# Designing a minibinder against a GYD domain-containing protein

The target is a GYD domain-containing protein from Chloroflexota. Its binding site is helical and largely nonpolar, with small alanine and glycine side chains among a few larger or polar ones.

Target sequence: MTTYISFLSFTEQGIKTIKDLPARIAAGRQAFEGNGGKLLNYHLTLGSQDAVVVYEFPDDETAARMALAQAGIGNLRATAMRAFTEAEIPGILNGMP

Starting binder, 77 residues: SILDQISFYAIFAQGMLKVLLKKGVEVSEEDVRRVNELVEIVKRGEAGEDAEEKLRELMRFYNKFARLFEEYERRRQ

The site covers target residues within P22–N35 and R65–I73. Binder helix 1 supplies most of the starting contacts, joined by Y62 and F69 from helix 3.

Structures here are modeled, and every effect on binding is a prediction, not a measurement. Each step mutates the reference, meaning the best binder so far.

## Step 1: Y9->F + M16->Q + K18->L + K23->L

These helix 1 mutations are expected to reduce affinity, and the model finds no reliable binding pose. Binder Y9 lies against target I73 and M16 against target A27 and A31, while the lysines only graze the target. Placing polar glutamine against alanines may be costly, but no mutation is tested alone.

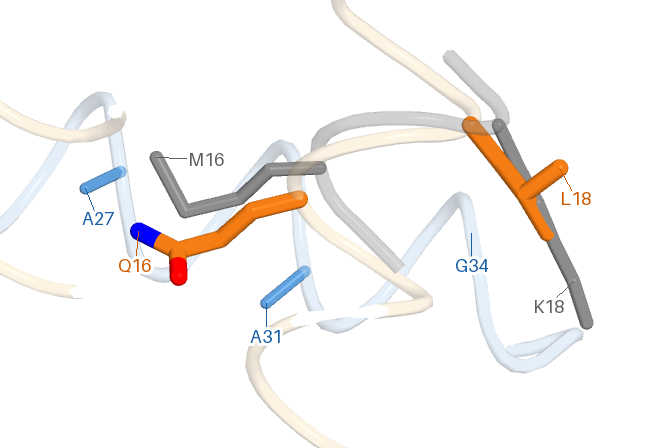
M16->Q and K18->L near target A27, A31 and G34, with old side chains gray, new ones orange and target residues blue. Dashes in these pictures mark polar contacts in a single prediction; the discussion ignores those that don't recur across predictions.

## Step 2: V19->P

Proline at this helix 1 position leaves predicted affinity about the same, so valine stays. It keeps valine's contacts with target Q30 and E33 and adds G34, while binder Y62 reaches target I73. Neither valine nor proline has a side chain that can hydrogen-bond to this polar patch.

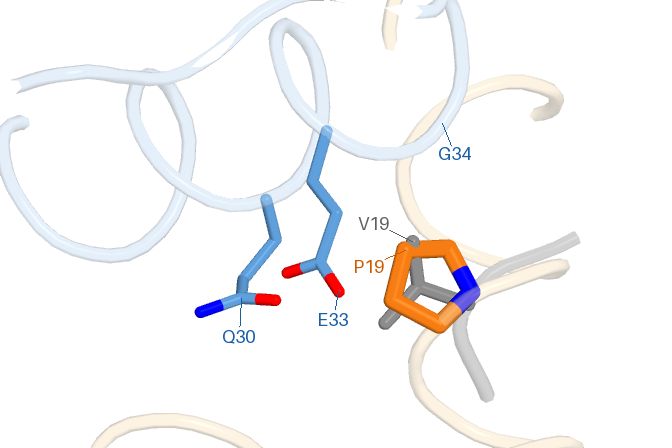
V19->P beside target Q30, E33 and G34.

## Step 3: V19->T

Threonine brings a large predicted gain and enters the reference. Similar to valine in shape, it still rests on target Q30 and E33, but it also hydrogen-bonds to the target backbone at Q30 and G34. The added hydroxyl is the likely cause.

Nearby, binder K23 forms a salt bridge with target E33, and M16 reaches target Q30. Binder Q5 gains a hydrogen bond to the target G72 backbone, while F8 leaves target L68.

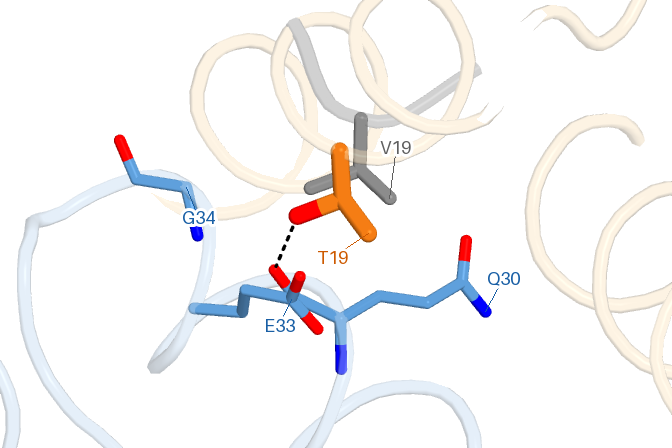
V19->T with target Q30, E33 and G34.

## Step 4: D4->G + F12->Y

This helix 1 pair is expected to enhance affinity and is carried forward. Binder F12 sits among target A31, M66, A69, Q70 and I73. Tyrosine contacts G28, A31 and M66 and hydrogen-bonds to Q70, plausibly suiting a greasy recess with a polar edge.

Binder D4 has no stable contact, and glycine only brushes target G72 and I73. Binder F8 shifts from G72 to I73, and the Q5 hydrogen bond disappears. Either mutation could supply the benefit.

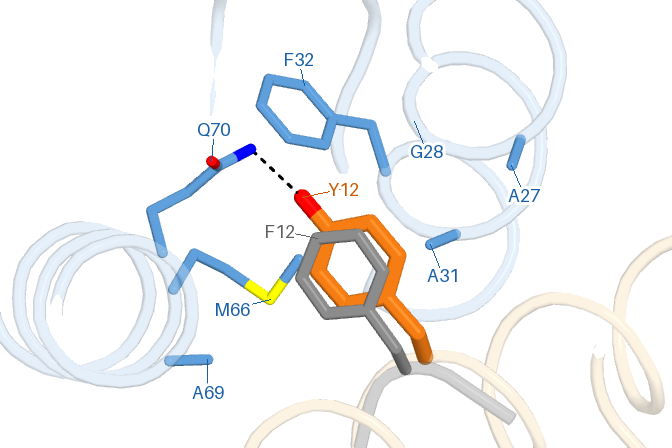
F12->Y among target G28, A31, M66, A69 and Q70.

## Step 5: V27->I + F69->L

Together these are expected to hurt binding. Binder position 27 is in a loop and makes no lasting target contact with either residue. On helix 3, leucine touches target Q30 as phenylalanine does. Binder Y12 gains contacts while I11 loses target M66, leaving no clear explanation for the decline.

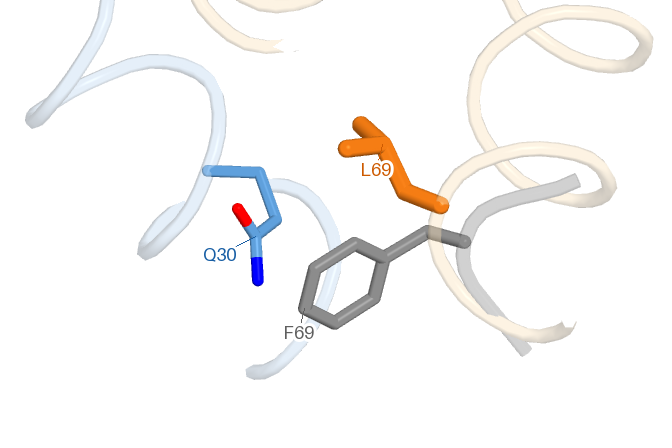
F69->L next to target Q30.

## Step 6: F69->V

Valine alone gives a predicted loss, so F69 stays. The smaller residue keeps target Q30 and adds A26. Binder Y12 also picks up target F32 and A69 and a hydrogen bond to the M66 backbone. These additions do not explain the result, and they show that more contacts need not mean higher predicted affinity.

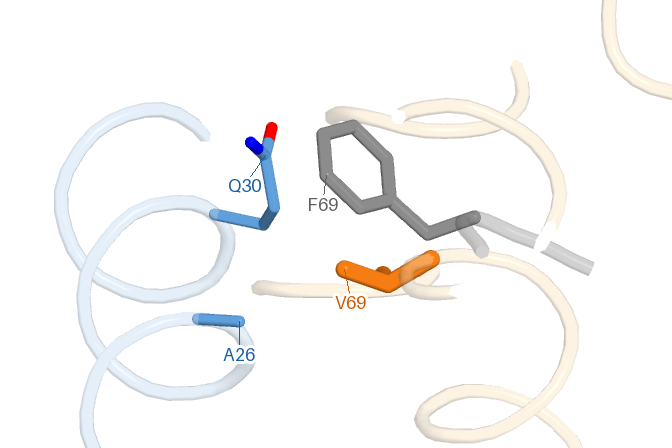
F69->V beside target A26 and Q30.

## Step 7: F8->M + K18->T

The expected effect is reduced affinity. Binder F8 covers target A69, Q70 and I73, whereas methionine contacts A69 and G72. Binder Y12 loses its hydrogen bond to target Q70, and threonine keeps lysine's contact with target G34. A flexible chain may replace the flat ring poorly, though K18->T could also contribute.

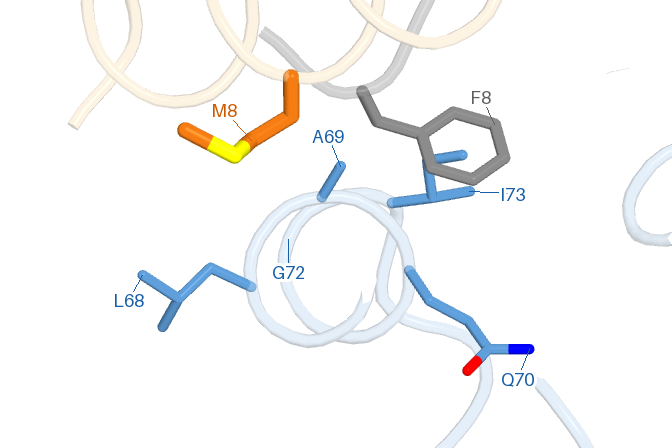
F8->M near target A69, Q70, G72 and I73.

## Step 8: S7->A + F69->V

A large predicted loss follows. Binder S7 on helix 1 has no stable target contact, and alanine just skims target A69. Valine again meets target A26 and Q30. Binder E73 gains a hydrogen bond to Q30, while T19 loses target E33. Comparison with step 6 suggests that S7->A adds a cost, though its contacts give no reason.

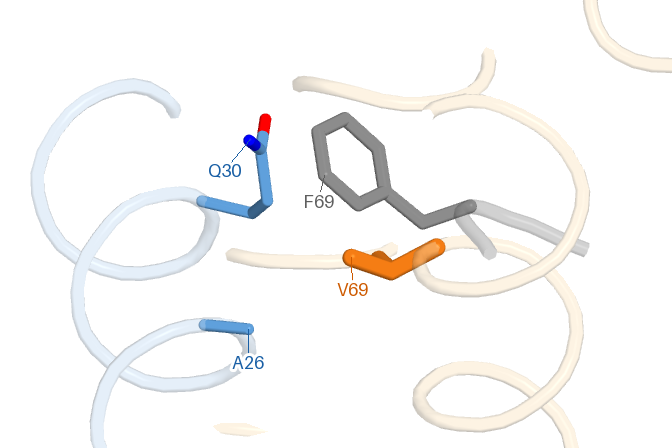
F69->V against target A26 and Q30.

## Step 9: F8->Y + T19->V

This combination is expected to hurt binding greatly. Tyrosine keeps phenylalanine's contacts with target A69, Q70 and I73. Valine gives up threonine's hydrogen bonds and its packing against target Q30, and binder M16 loses target Q30 and A31. Undoing step 3 probably explains much of the loss, so the effect of F8->Y remains uncertain.

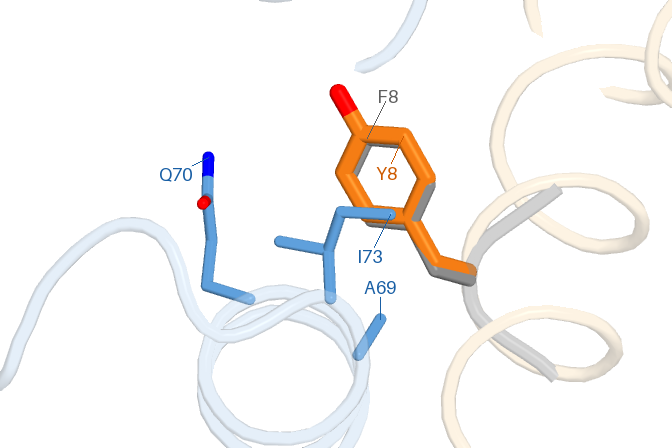
F8->Y with target A69, Q70 and I73.

## Step 10: E46->V + D50->E + F69->V + R76->S

The set is expected to help and becomes the reference. Binder positions 46, in a loop, and 50 and 76, on helix 3, have no stable target contact before or after. V69 meets target A26 and Q30. Binder Y12 trades its hydrogen bond with target Q70 for one to the M66 backbone, and T19 loses target E33.

Since F69->V alone is unfavorable, the other mutations appear collectively to outweigh or alter its effect, perhaps through the binder's fold or charge.

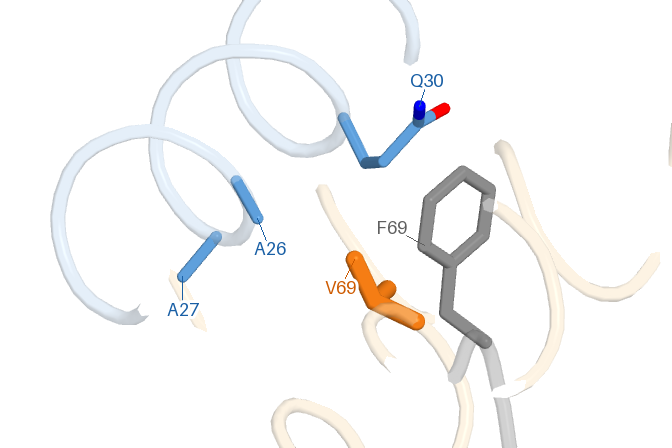
F69->V near target A26, A27 and Q30.

## Step 11: F8->I

Isoleucine is expected to reduce affinity sharply. It retains target A69 and I73 but exchanges Q70 for G72. Binder I11 loses target A69, and Y12 loses target F32 and its bond to the M66 backbone. This single mutation suggests that hydrophobicity is not enough here, and that phenylalanine's shape helps seat its neighbors.

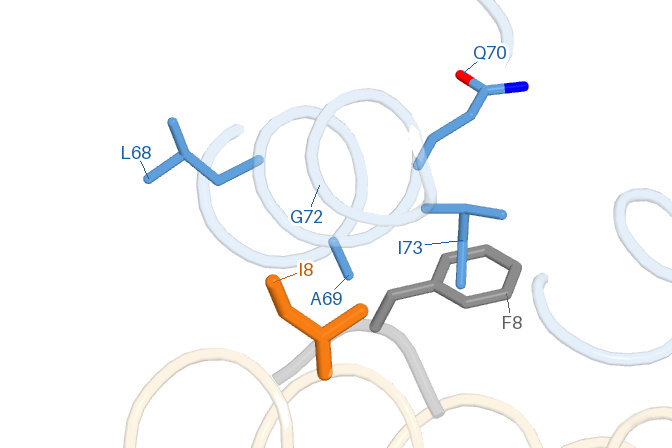
F8->I among target L68, A69, Q70, G72 and I73.

## Step 12: G4->A + F8->W + G15->E + E73->Q

These produce a large predicted loss, with no dependable pose. Binder G4 and G15 lie close to the target, G15 facing target Q30, A31, G34 and N35, so larger residues may not fit. Tryptophan also adds bulk at position 8. On helix 3, neutral glutamine cannot keep binder E73's salt bridge to target R29. Any of these could contribute.

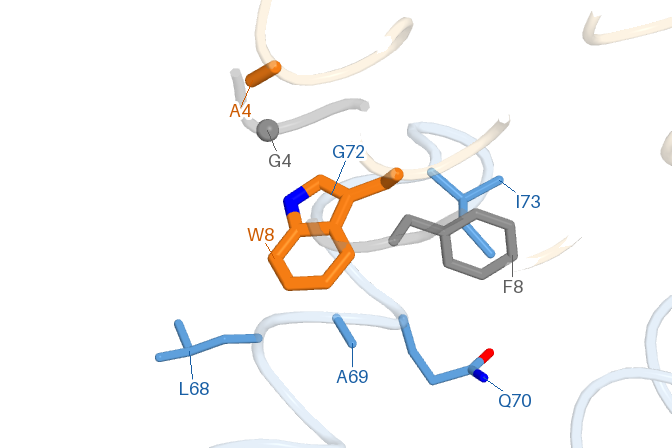
F8->W and G4->A near target L68, A69, Q70, G72 and I73.

## Step 13: F8->L + M16->I

Affinity is expected to fall steeply, and the binder's placement becomes uncertain. In the reference, F8 covers target A69, Q70 and I73, and M16 lies along target A27, Q30 and A31. Both replacements are nonpolar but branched, which again points to shape, without showing which position matters more.

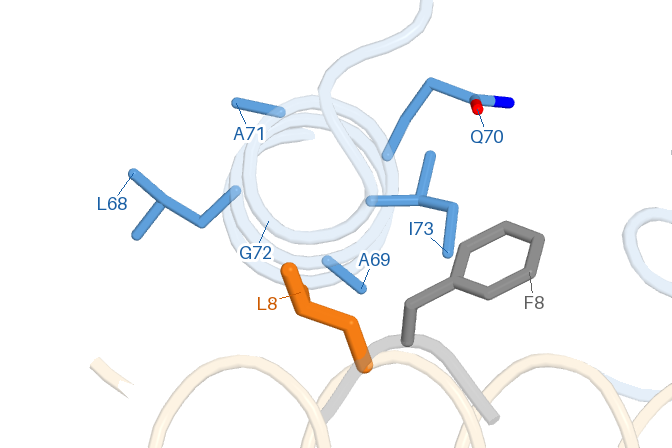
F8->L laid onto the earlier design's pose, near target A69, Q70 and I73.

## Step 14: S1->G

Predicted affinity is essentially unchanged, and serine is retained. Either residue at the binder's N-terminus makes only glancing contact with target G72, consistent with a minor role.

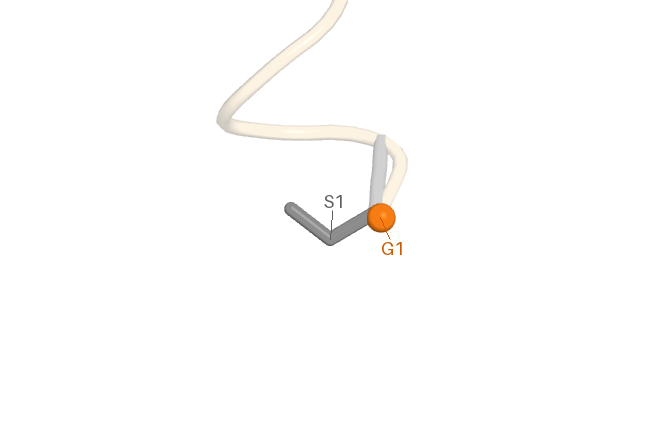
S1->G, with no target residue close enough to be drawn.

## Step 15: T19->S + V69->A

The pair yields a predicted gain and becomes the reference. Serine keeps a hydroxyl and hydrogen-bonds to target Q30, replacing threonine's bonds to the Q30 and G34 backbone. Alanine retains valine's contacts with target A26 and Q30.

Binder F8 moves from target Q70 and I73 toward L68 and G72, and Y12 now rests on Q70. Smaller residues around Q30 may let the helices settle differently, but neither mutation can be credited alone.

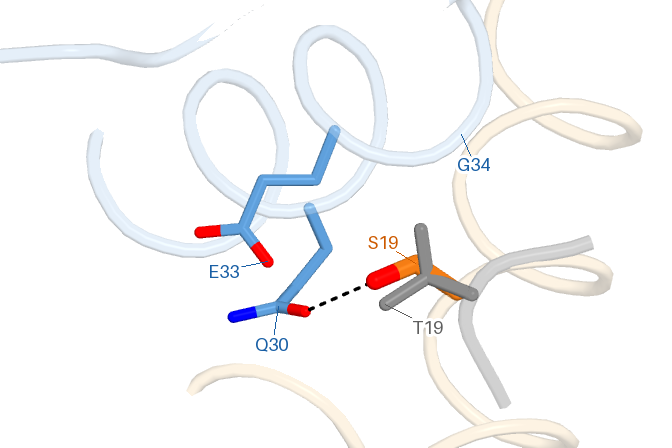
T19->S beside target Q30, E33 and G34.

## Step 16: F8->H + K23->P + A66->K + E73->V

These are expected to hurt badly, and no convincing pose emerges. Histidine makes position 8 more polar against target L68, A69 and G72. Replacing binder K23 and E73 removes their salt bridges to target E33 and R29, and proline may distort helix 1. Lysine could crowd target A23 and A27, which binder A66 just grazes. The costs cannot be separated.

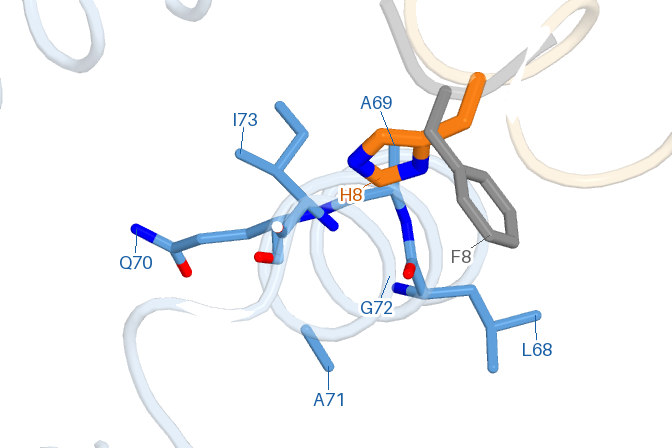
F8->H laid onto the earlier design's pose, near target L68, A69 and G72.

## Step 17: K18->R + A69->K

The result is a large predicted loss without a trustworthy pose. Arginine preserves the charge of binder K18, which touches target G34. Lysine at binder position 69 is more drastic, bringing a long, positive side chain to target A26 and Q30, near R29. That charge is a plausible but unproven cause.

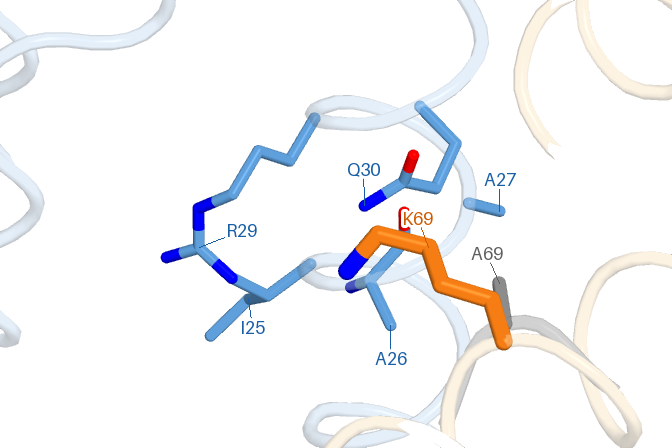
A69->K laid onto the earlier design's pose, near target A26, R29 and Q30.

## Step 18: M16->W + K23->R

Much lower affinity is expected, and the model cannot place the binder reliably. Tryptophan may be too rigid and bulky for methionine's spot on target A27, Q30 and A31. Arginine could in principle keep binder K23's salt bridge with target E33, though its geometry differs and it may share the blame.

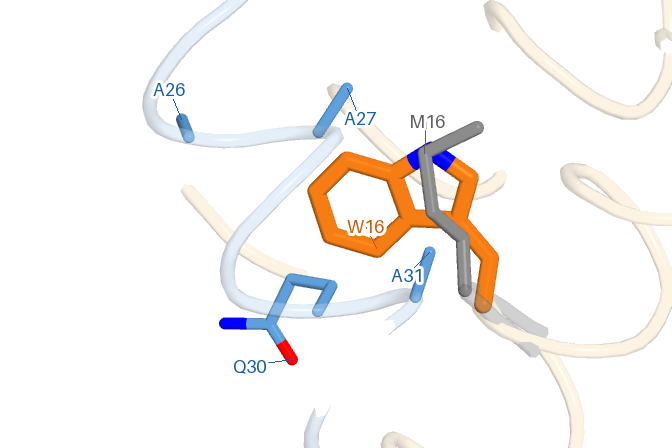
M16->W near target A26, A27, Q30 and A31.

## The final design

The best design is the reference from step 15, with a confidently modeled interface and a large predicted gain over the start. It carries D4->G + F12->Y + V19->S + E46->V + D50->E + F69->A + R76->S.

Final sequence: SILGQISFYAIYAQGMLKSLLKKGVEVSEEDVRRVNELVEIVKRGVAGEEAEEKLRELMRFYNKFARLAEEYERRSQ

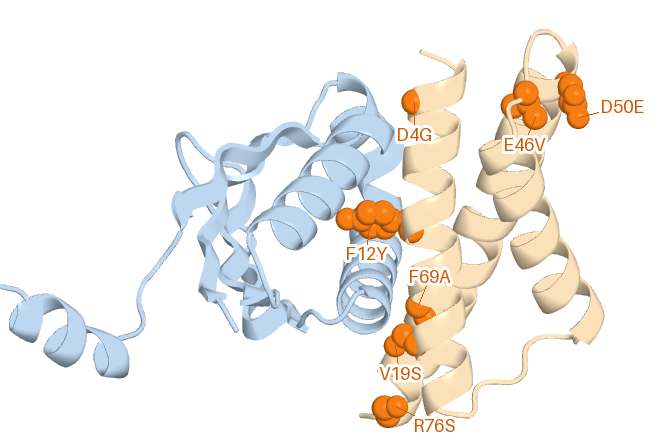
The whole final complex, with the target pale blue, the binder pale orange and side chains that differ from the start as orange spheres.

## What this target wants

The predictions favor a hydrophobic face on binder helix 1. F8 lies on target L68, A69 and G72, Y9 on I73, and I11 on R65 and M66. Y12 spans both target segments, from A31 to Q70, and flexible M16 covers A27, Q30 and A31. Every variant replacing F8 or M16 fares worse, although only F8->I is tested alone.

At binder position 19, the predictions favor a small hydroxyl side chain that hydrogen-bonds around target Q30, the best-supported improvement. Salt bridges from binder K23 to target E33 and from binder E73 to target R29 look worth keeping. Alanine suits binder position 69 in the final design, but the effect of shrinking that residue depends on the accompanying mutations.

The predictions argue against branched replacements for F8 and a purely nonpolar residue at position 19. Less certainly, they discourage bulk at binder positions 15, 16 and 66 and a positive charge at position 69.